# A nanobody against a halobacterial output domain

The target, from a Haloarculaceae halobacterial output domain-containing protein: MVDEPSSDDESPKRSLIKREVEPAEDEANFRVLETIADVEGVDVTALPPLYERIDHILDHLFDTPPAPEAQVVITFSYYGYRVRVDQEGHIELTRLNGAPESWNGQS

The starting nanobody: QVQLVETGGGLVQPGGSLRLSCTASGFTFSKSVMTWYRQAPGKQRELVAVITSRDGKINYTDSVRGRFTISRDNTKNMVYLQMNSLKPEDTAVYYCNVLSGKSWGQGTQVTVSS

Here is the predicted structure of the unmutated complex.
Amino acid sequence: MVDEPSSDDESPKRSLIKREVEPAEDEANFRVLETIADVEGVDVTALPPLYERIDHILDHLFDTPPAPEAQVVITFSYYGYRVRVDQEGHIELTRLNGAPESWNGQS
Amino acid sequence: QVQLVETGGGLVQPGGSLRLSCTASGFTFSKSVMTWYRQAPGKQRELVAVITSRDGKINYTDSVRGRFTISRDNTKNMVYLQMNSLKPEDTAVYYCNVLSGKSWGQGTQVTVSS
């Protein structure tokens, strides 16, 4: 029997945003922020500090990355999005239901 | 160990200019996204400007866009903030950092007062 969450099953295409960035050293954090900023229509400077939300898990995804065979994918929630980023620079954002009006640096 | 040394602050009249410098060590500067933050008394530290390394993309917070210019010199491991048309609202301690950095320098005080 499959249980369905009732709150997020209606808008998968509205919720999915895909970008590809060139994986450059020490830029994974910026490229995630940039992607979200573009979708939100704000500057990256308006977003809460990413590292305070997810620590440093992205720091080495592009810089001294894991072996290509590992195919590491990092998935986390930030600023009302489910974020997926991989070693090849693919970034996917899915909007979370009930995203607040703003995550603008208020805890 | 990451070290960041900010200089160039001072007291200036409204409409004046200052150029801040940041010397950075303890990480691969030429591959890092560099930033300037500021913190006014009683306020949280805010991100003011960002400059990426490879493609040189630059972002500014709205209140400084058009007045401030961030730049970098990868051969000297330095990042700069040229601040023009300064306003009393720009009064703060200014800090440079890597975008995801946890280590902070002492900062440099900028005071804009008549």

## The site

Numbering runs sequentially along each chain, not by an antibody scheme, and residues belong to the binder unless marked as the target's. The site combines the target's helical residues N29, F30, L33, Y51 and H56 with its acidic E25–E27 loop and its D43–T45 stretch.

Initially, V33, V50, T52 and L99 gather around target F30. Around them, K31, K57 and R65 form salt bridges with target E25, E34 and D43, respectively.

Every structure and effect here comes from comparing computed models, not from measurement. Each design is judged against the working design, the best so far.

## CDR2 and CDR3 on the target's helices

For T52D+S100K, predicted binding is far lower. T52 originally rests on target F30, while S100 grazes target N29, Y51, H56 and D59. With both charged, the binder cannot be placed reliably, and neither replacement can be blamed alone.

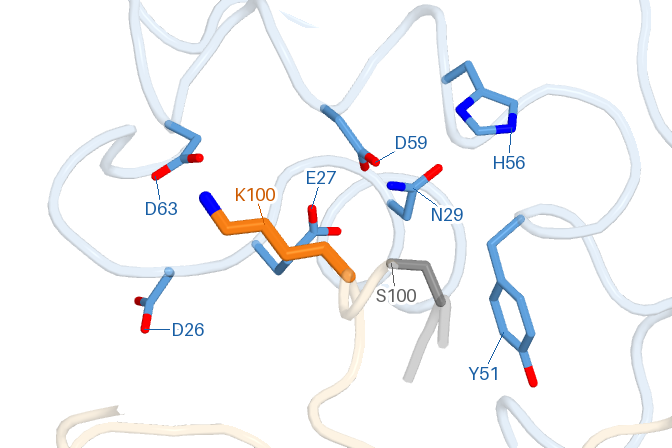
S100K near target N29, Y51, H56 and D59, with the old side chain gray, the new one orange and target residues blue. In every panel, a dashed line is a polar contact in that particular model; the text follows the consensus of the predictions, so the two can differ.

On S53A+G101S, modelled binding is essentially unaffected. Position 53 trades a glancing contact with target E27 for one with target D26, and position 101 still brushes target Y51. Small residues seem acceptable at these edges, but the pair is not kept.

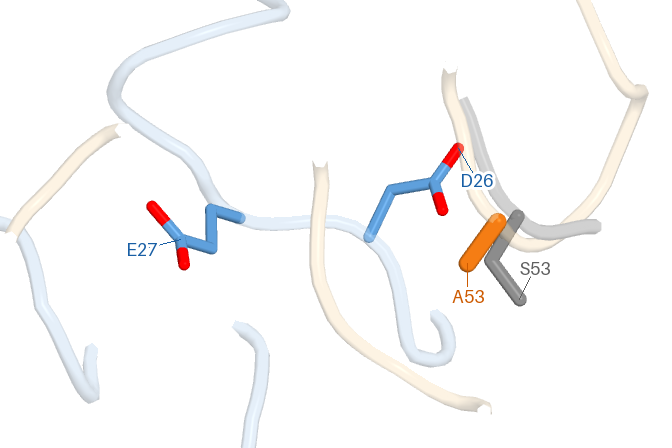
S53A beside target D26 and E27.

With S100I, the prediction is strongly unfavorable. The serine's light contacts give way to no dependable pose, and they hardly explain so large a loss. Perhaps its small, polar side chain supports the shape of CDR3.

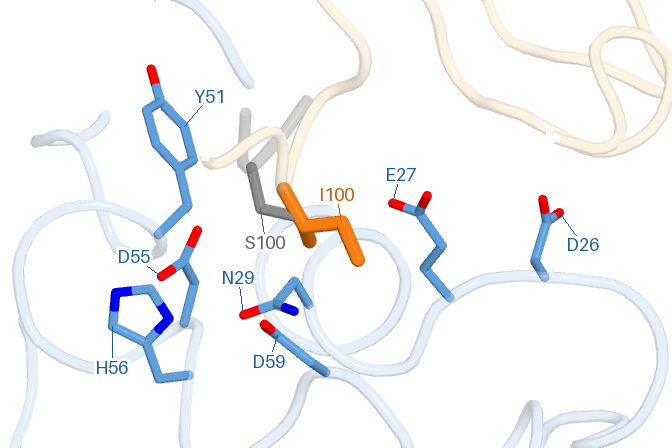
S100I among target N29, Y51, D55, H56 and D59.

Upon V50Q+K57R, the complex is expected to form much less readily. V50 lies against target F30 and K57 pairs with target E34, but the variant has no convincing placement. Arginine preserves the charge, so I suspect the polar glutamine beside the ring, though neither is tested alone.

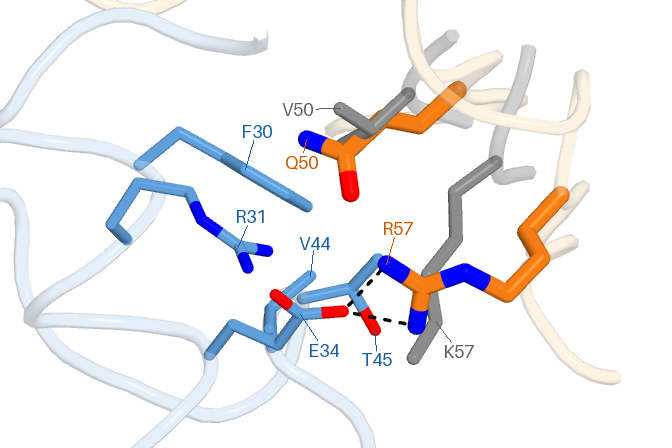
V50Q+K57R with target F30, R31 and E34.

With L99R, predicted binding goes down sharply. Leucine nestles against target N29, F30 and L33, whereas arginine leaves the pose unresolved. A long, charged side chain probably suits this largely hydrophobic patch poorly.

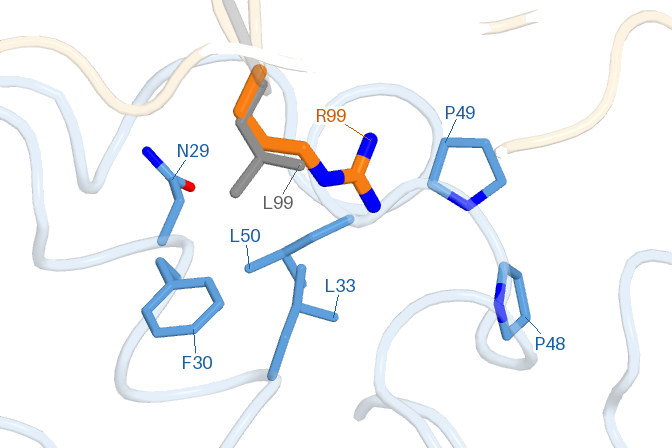
L99R laid onto the earlier design's pose, near target N29, F30 and L33.

For T52R+S100V, computed binding is much lower. Threonine's packing on target F30 and serine's faint contacts have no trustworthy counterparts in the new model. Either added bulk beside the ring or branching in CDR3 could be responsible.

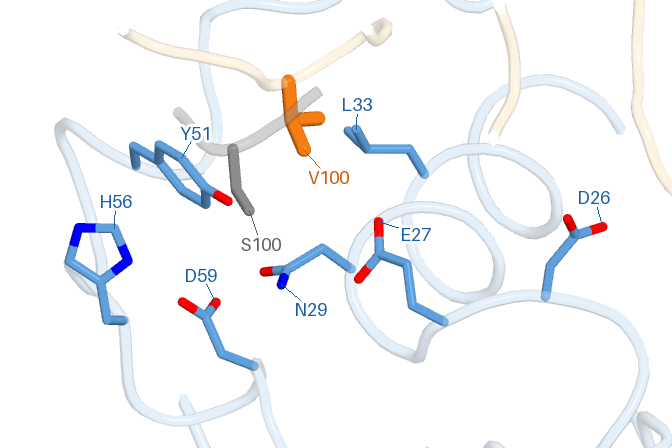
S100V near target N29, L33, Y51 and H56.

## The rim near target D26 and D63

As for S53R, predicted binding suffers. Serine only skims target E27, while arginine lies against target D26 and forms a salt bridge with target D63. However, binder D55 loses its bridge to target R31, suggesting that accommodating arginine costs CDR2 more than it gains.

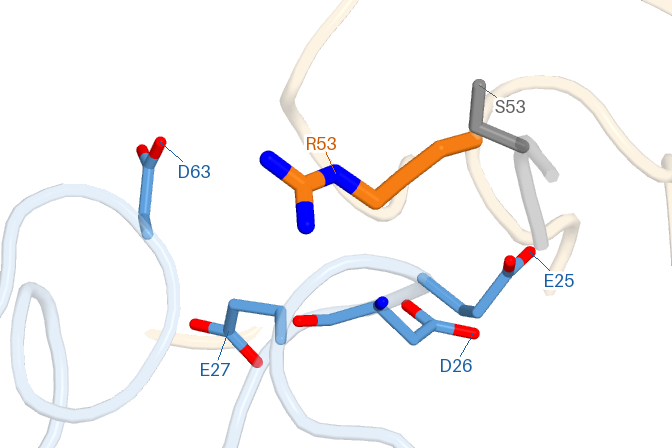
S53R with target E25, D26, E27 and D63.

The prediction for S32Y+K57N is unfavorable. Tyrosine hydrogen-bonds to target D63 where serine had no stable contact, and S53 gains a bond to the backbone of target E25. Against that, the short, neutral N57 gives up the salt bridge to target E34, and N59 loses its hydrogen bond to target D43. The losses apparently dominate.

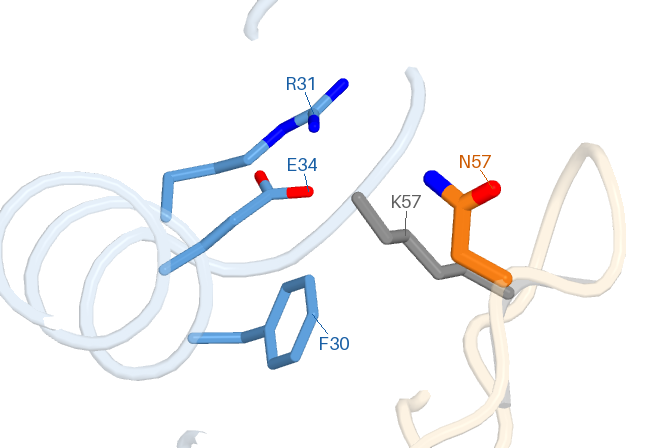
K57N beside target F30, R31 and E34.

## Around binder positions 100 and 52

Upon K31R+S100F, the complex is predicted to form far less readily. K31 pairs with target E25, and arginine could in principle do likewise, but no reliable pose emerges. Exchanging the lightly touching serine for an aromatic ring is the more drastic change, although this pair cannot separate the two.

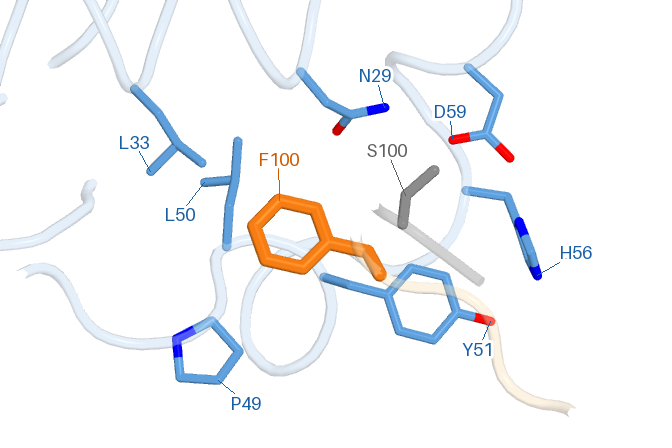
S100F near target L33, P49, L50 and Y51.

With S100L, modelled binding goes down steeply. Serine sits lightly by target Y51 and H56, and with leucine the binder's position becomes uncertain. Leucine lacks isoleucine's branch next to the backbone, so that feature alone cannot explain this position's sensitivity.

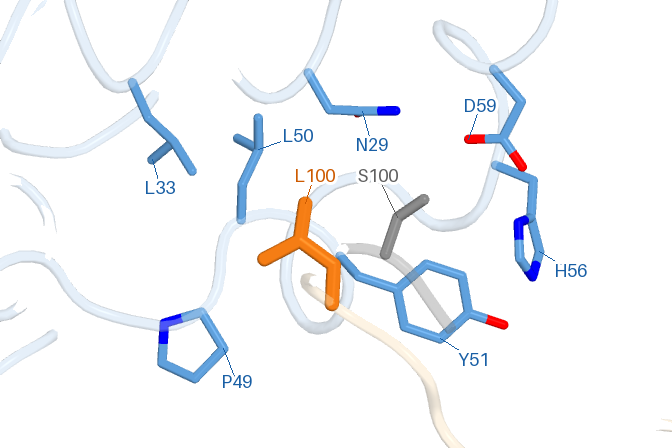
S100L among target N29, L33, Y51 and H56.

For T52L, expected binding is far lower. Threonine contacts target F30, and although leucine is usually a good partner for a ring, it yields no credible arrangement here. Together with the aspartate and arginine designs, this suggests a need for something compact and uncharged.

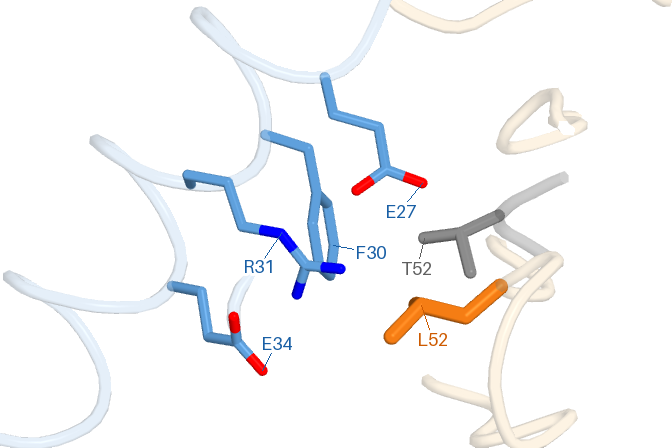
T52L beside target E27, F30, R31 and E34.

On I58P+S100F, predicted binding suffers badly. I58 has no persistent target contact and S100 only faint ones, yet the variant cannot be placed with confidence. Proline may distort the strand carrying K57 and N59, but its effect is entangled with the phenylalanine's.

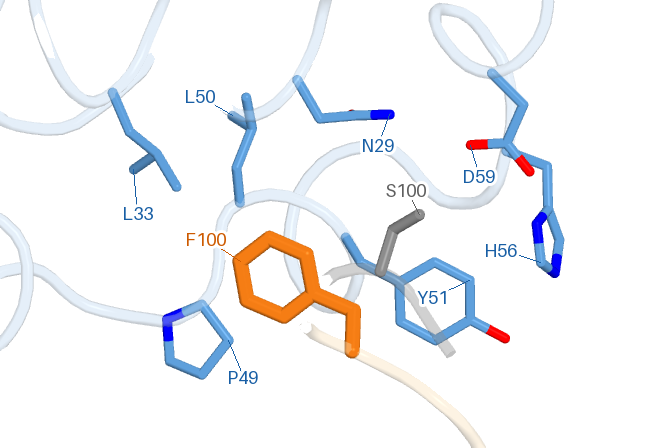
S100F with target N29, L33, P49 and L50.

For S32I+S100G, the computed verdict is strongly unfavorable. Neither serine touches the target much, so the contacts do not explain why the pose becomes uncertain. Glycine may loosen CDR3, in which case smallness alone is insufficient at 100, but S32I could also contribute.

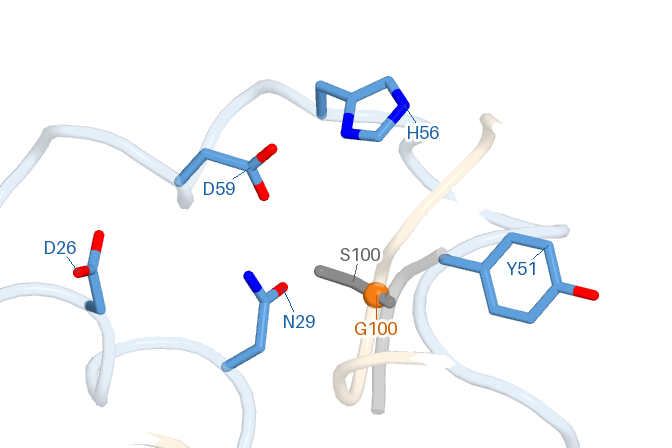
S100G near target N29, Y51, H56 and D59.

## CDR3 beside target Y51 and H56

Upon K102G, the complex is predicted to form more readily. Lysine lies against target Y51 and H56 and bridges to target D55. Glycine keeps none of this, while K31 gains a salt bridge with target D63. Removing the long side chain may let the binder settle better overall. This replaces the starting sequence as the working design.

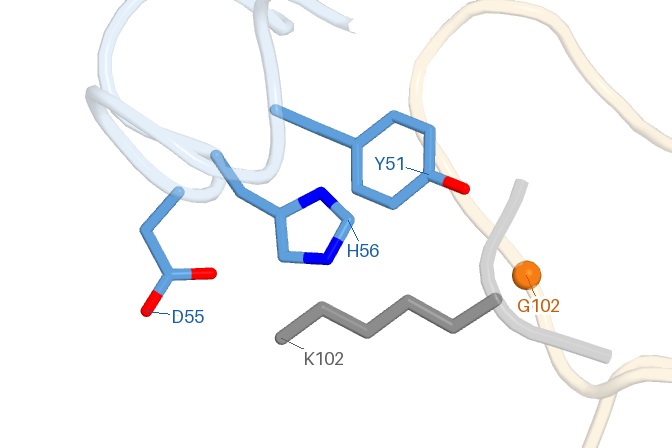
K102G beside target Y51, D55 and H56.

With L99P+G101P, computed binding goes down heavily. L99 covers target N29, F30 and L33, and G101 grazes target Y51 and H56, but the variant finds no clear pose. Two prolines remove backbone hydrogen-bond donors and restrict the loop, probably compounding the loss of leucine.

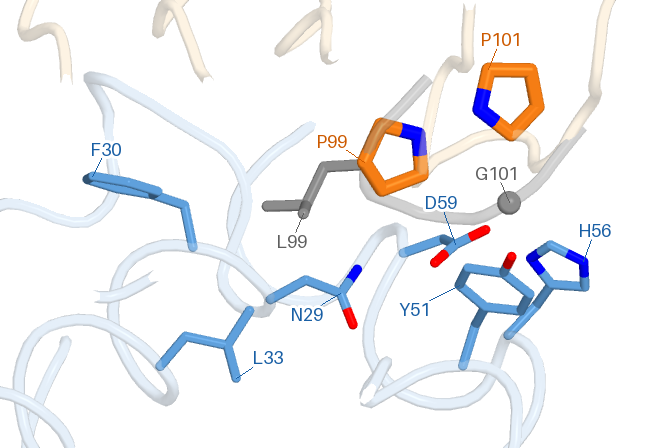
L99P+G101P laid onto the earlier design's pose, with target N29, F30, L33, Y51 and H56.

## The CDRs along the target's acidic patches

For S32D+N59G, predicted binding is much lower. Position 32 loses its slight contact with target E27. N59 sits against target D43 and V44 and hydrogen-bonds to the former, whereas glycine merely brushes target D43 and T45. Y60 gains a backbone hydrogen bond to target D43, but lost packing, added negative charge near an acidic surface, or both seem to outweigh it.

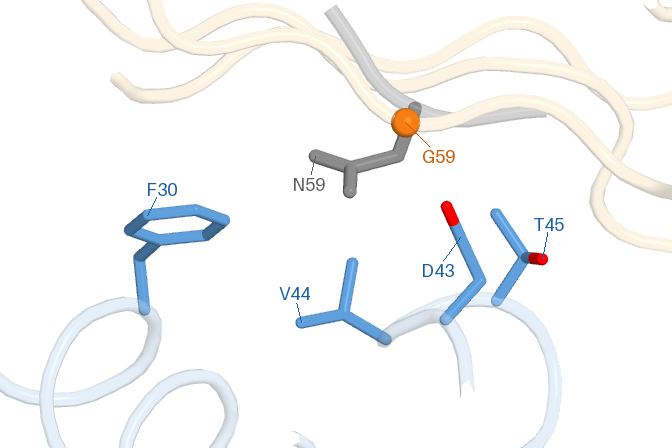
N59G with target F30, D43, V44 and T45.

On S32K+D55E, modelled binding improves. K32 keeps a light contact with target E27 and adds one with target D59, and V33 gains a backbone hydrogen bond to target E27. Position 55 leaves its bridge with target R31 and its like-charged neighbor, target D26, to lie against the equally acidic target E25. K57 also loses its packing against target E34. Positive charge at 32 may suit this surface, but the credit cannot be divided. Both replacements join the working design.

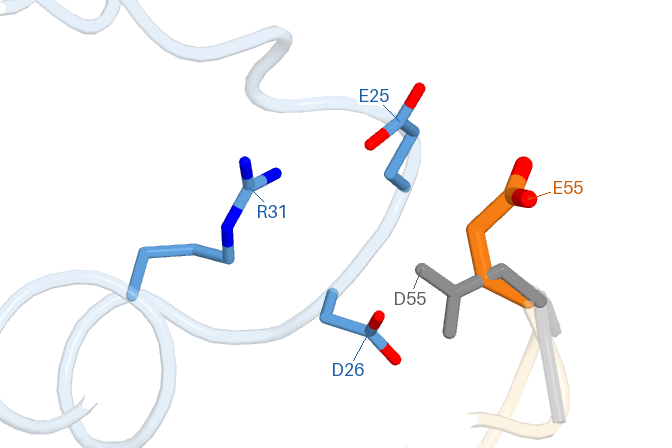
D55E near target E25, D26 and R31.

The prediction for G56D+N59H is favorable. Histidine retains asparagine's contacts with target D43 and V44, including the hydrogen bond, and also reaches target F30. Position 56, previously out of contact, now puts a carboxylate near target D26. Meanwhile E55 is relieved of its like-charge approach to target E25, and K57 again rests against target E34. The histidine ring is a plausible source of the gain, though untested alone. Both are carried forward.

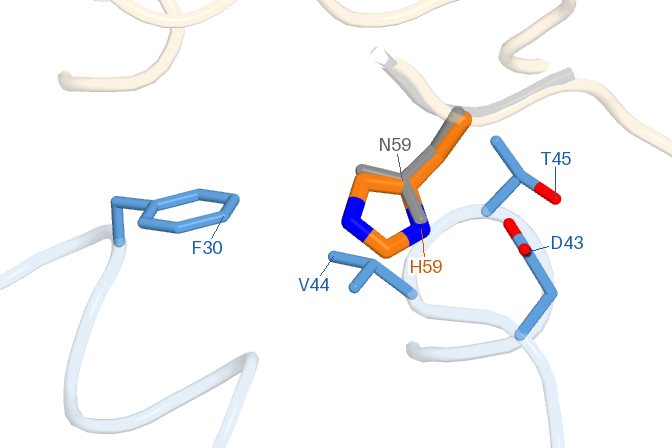
N59H among target F30, D43, V44 and T45.

Upon S100F alone, the complex is expected to form far less readily. In the working design, S100 has a backbone hydrogen bond with target H56. Phenylalanine instead lies against target L33, P49, L50 and D55, while V33 loses its bond to target E27 and T52 its contact with target D26. The ring seems to gain its packing by displacing the other loops, and it is not kept.

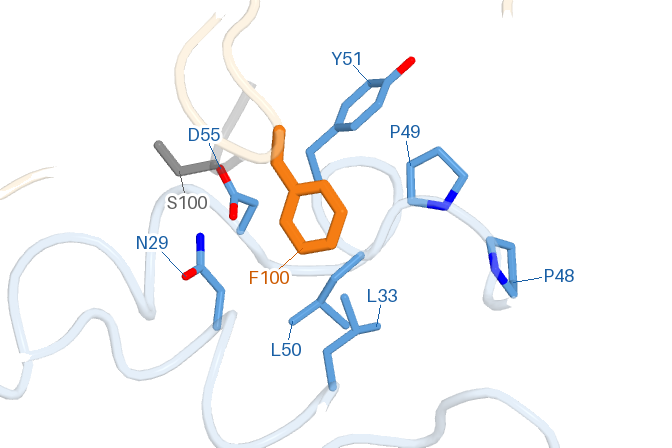
S100F against target L33, P49, L50 and D55.

## The whole interface

The best design carries S32K+D55E+G56D+N59H+K102G. It has a confidently modelled interface and is predicted to bind far better than the start.

Its sequence: QVQLVETGGGLVQPGGSLRLSCTASGFTFSKKVMTWYRQAPGKQRELVAVITSREDKIHYTDSVRGRFTISRDNTKNMVYLQMNSLKPEDTAVYYCNVLSGGSWGQGTQVTVSS

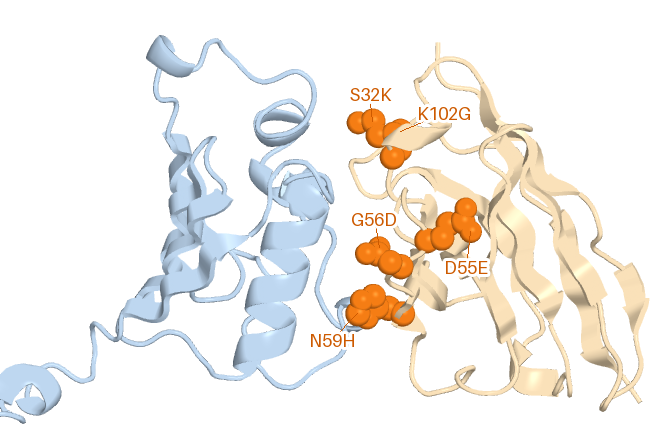
The final complex, with the target pale blue, the binder pale orange and side chains that differ from the start as orange spheres.

The predictions favor close, uncharged packing around target F30: valine at 33, compact threonine at 52, leucine at 99, and at 59 a side chain such as histidine that both packs and hydrogen-bonds. Around this center they favor positive charges, with K31, K57 and R65 meeting target D63, E34 and D43. The framework contributes too, as L47 rests on target T45 and Y60 and T61 make backbone hydrogen bonds with it.

In CDR3, the models prefer serine at 100 to every alternative tried, and glycine to lysine at 102. They disfavor large hydrophobic residues at 100, leucine at 52, and arginine at 53 or 99. Less certainly, because these came in pairs, they also disfavor prolines in the binding loops and shorter side chains at 57 or 59. A new contact appears to help only when the rest of the interface can stay well seated around it.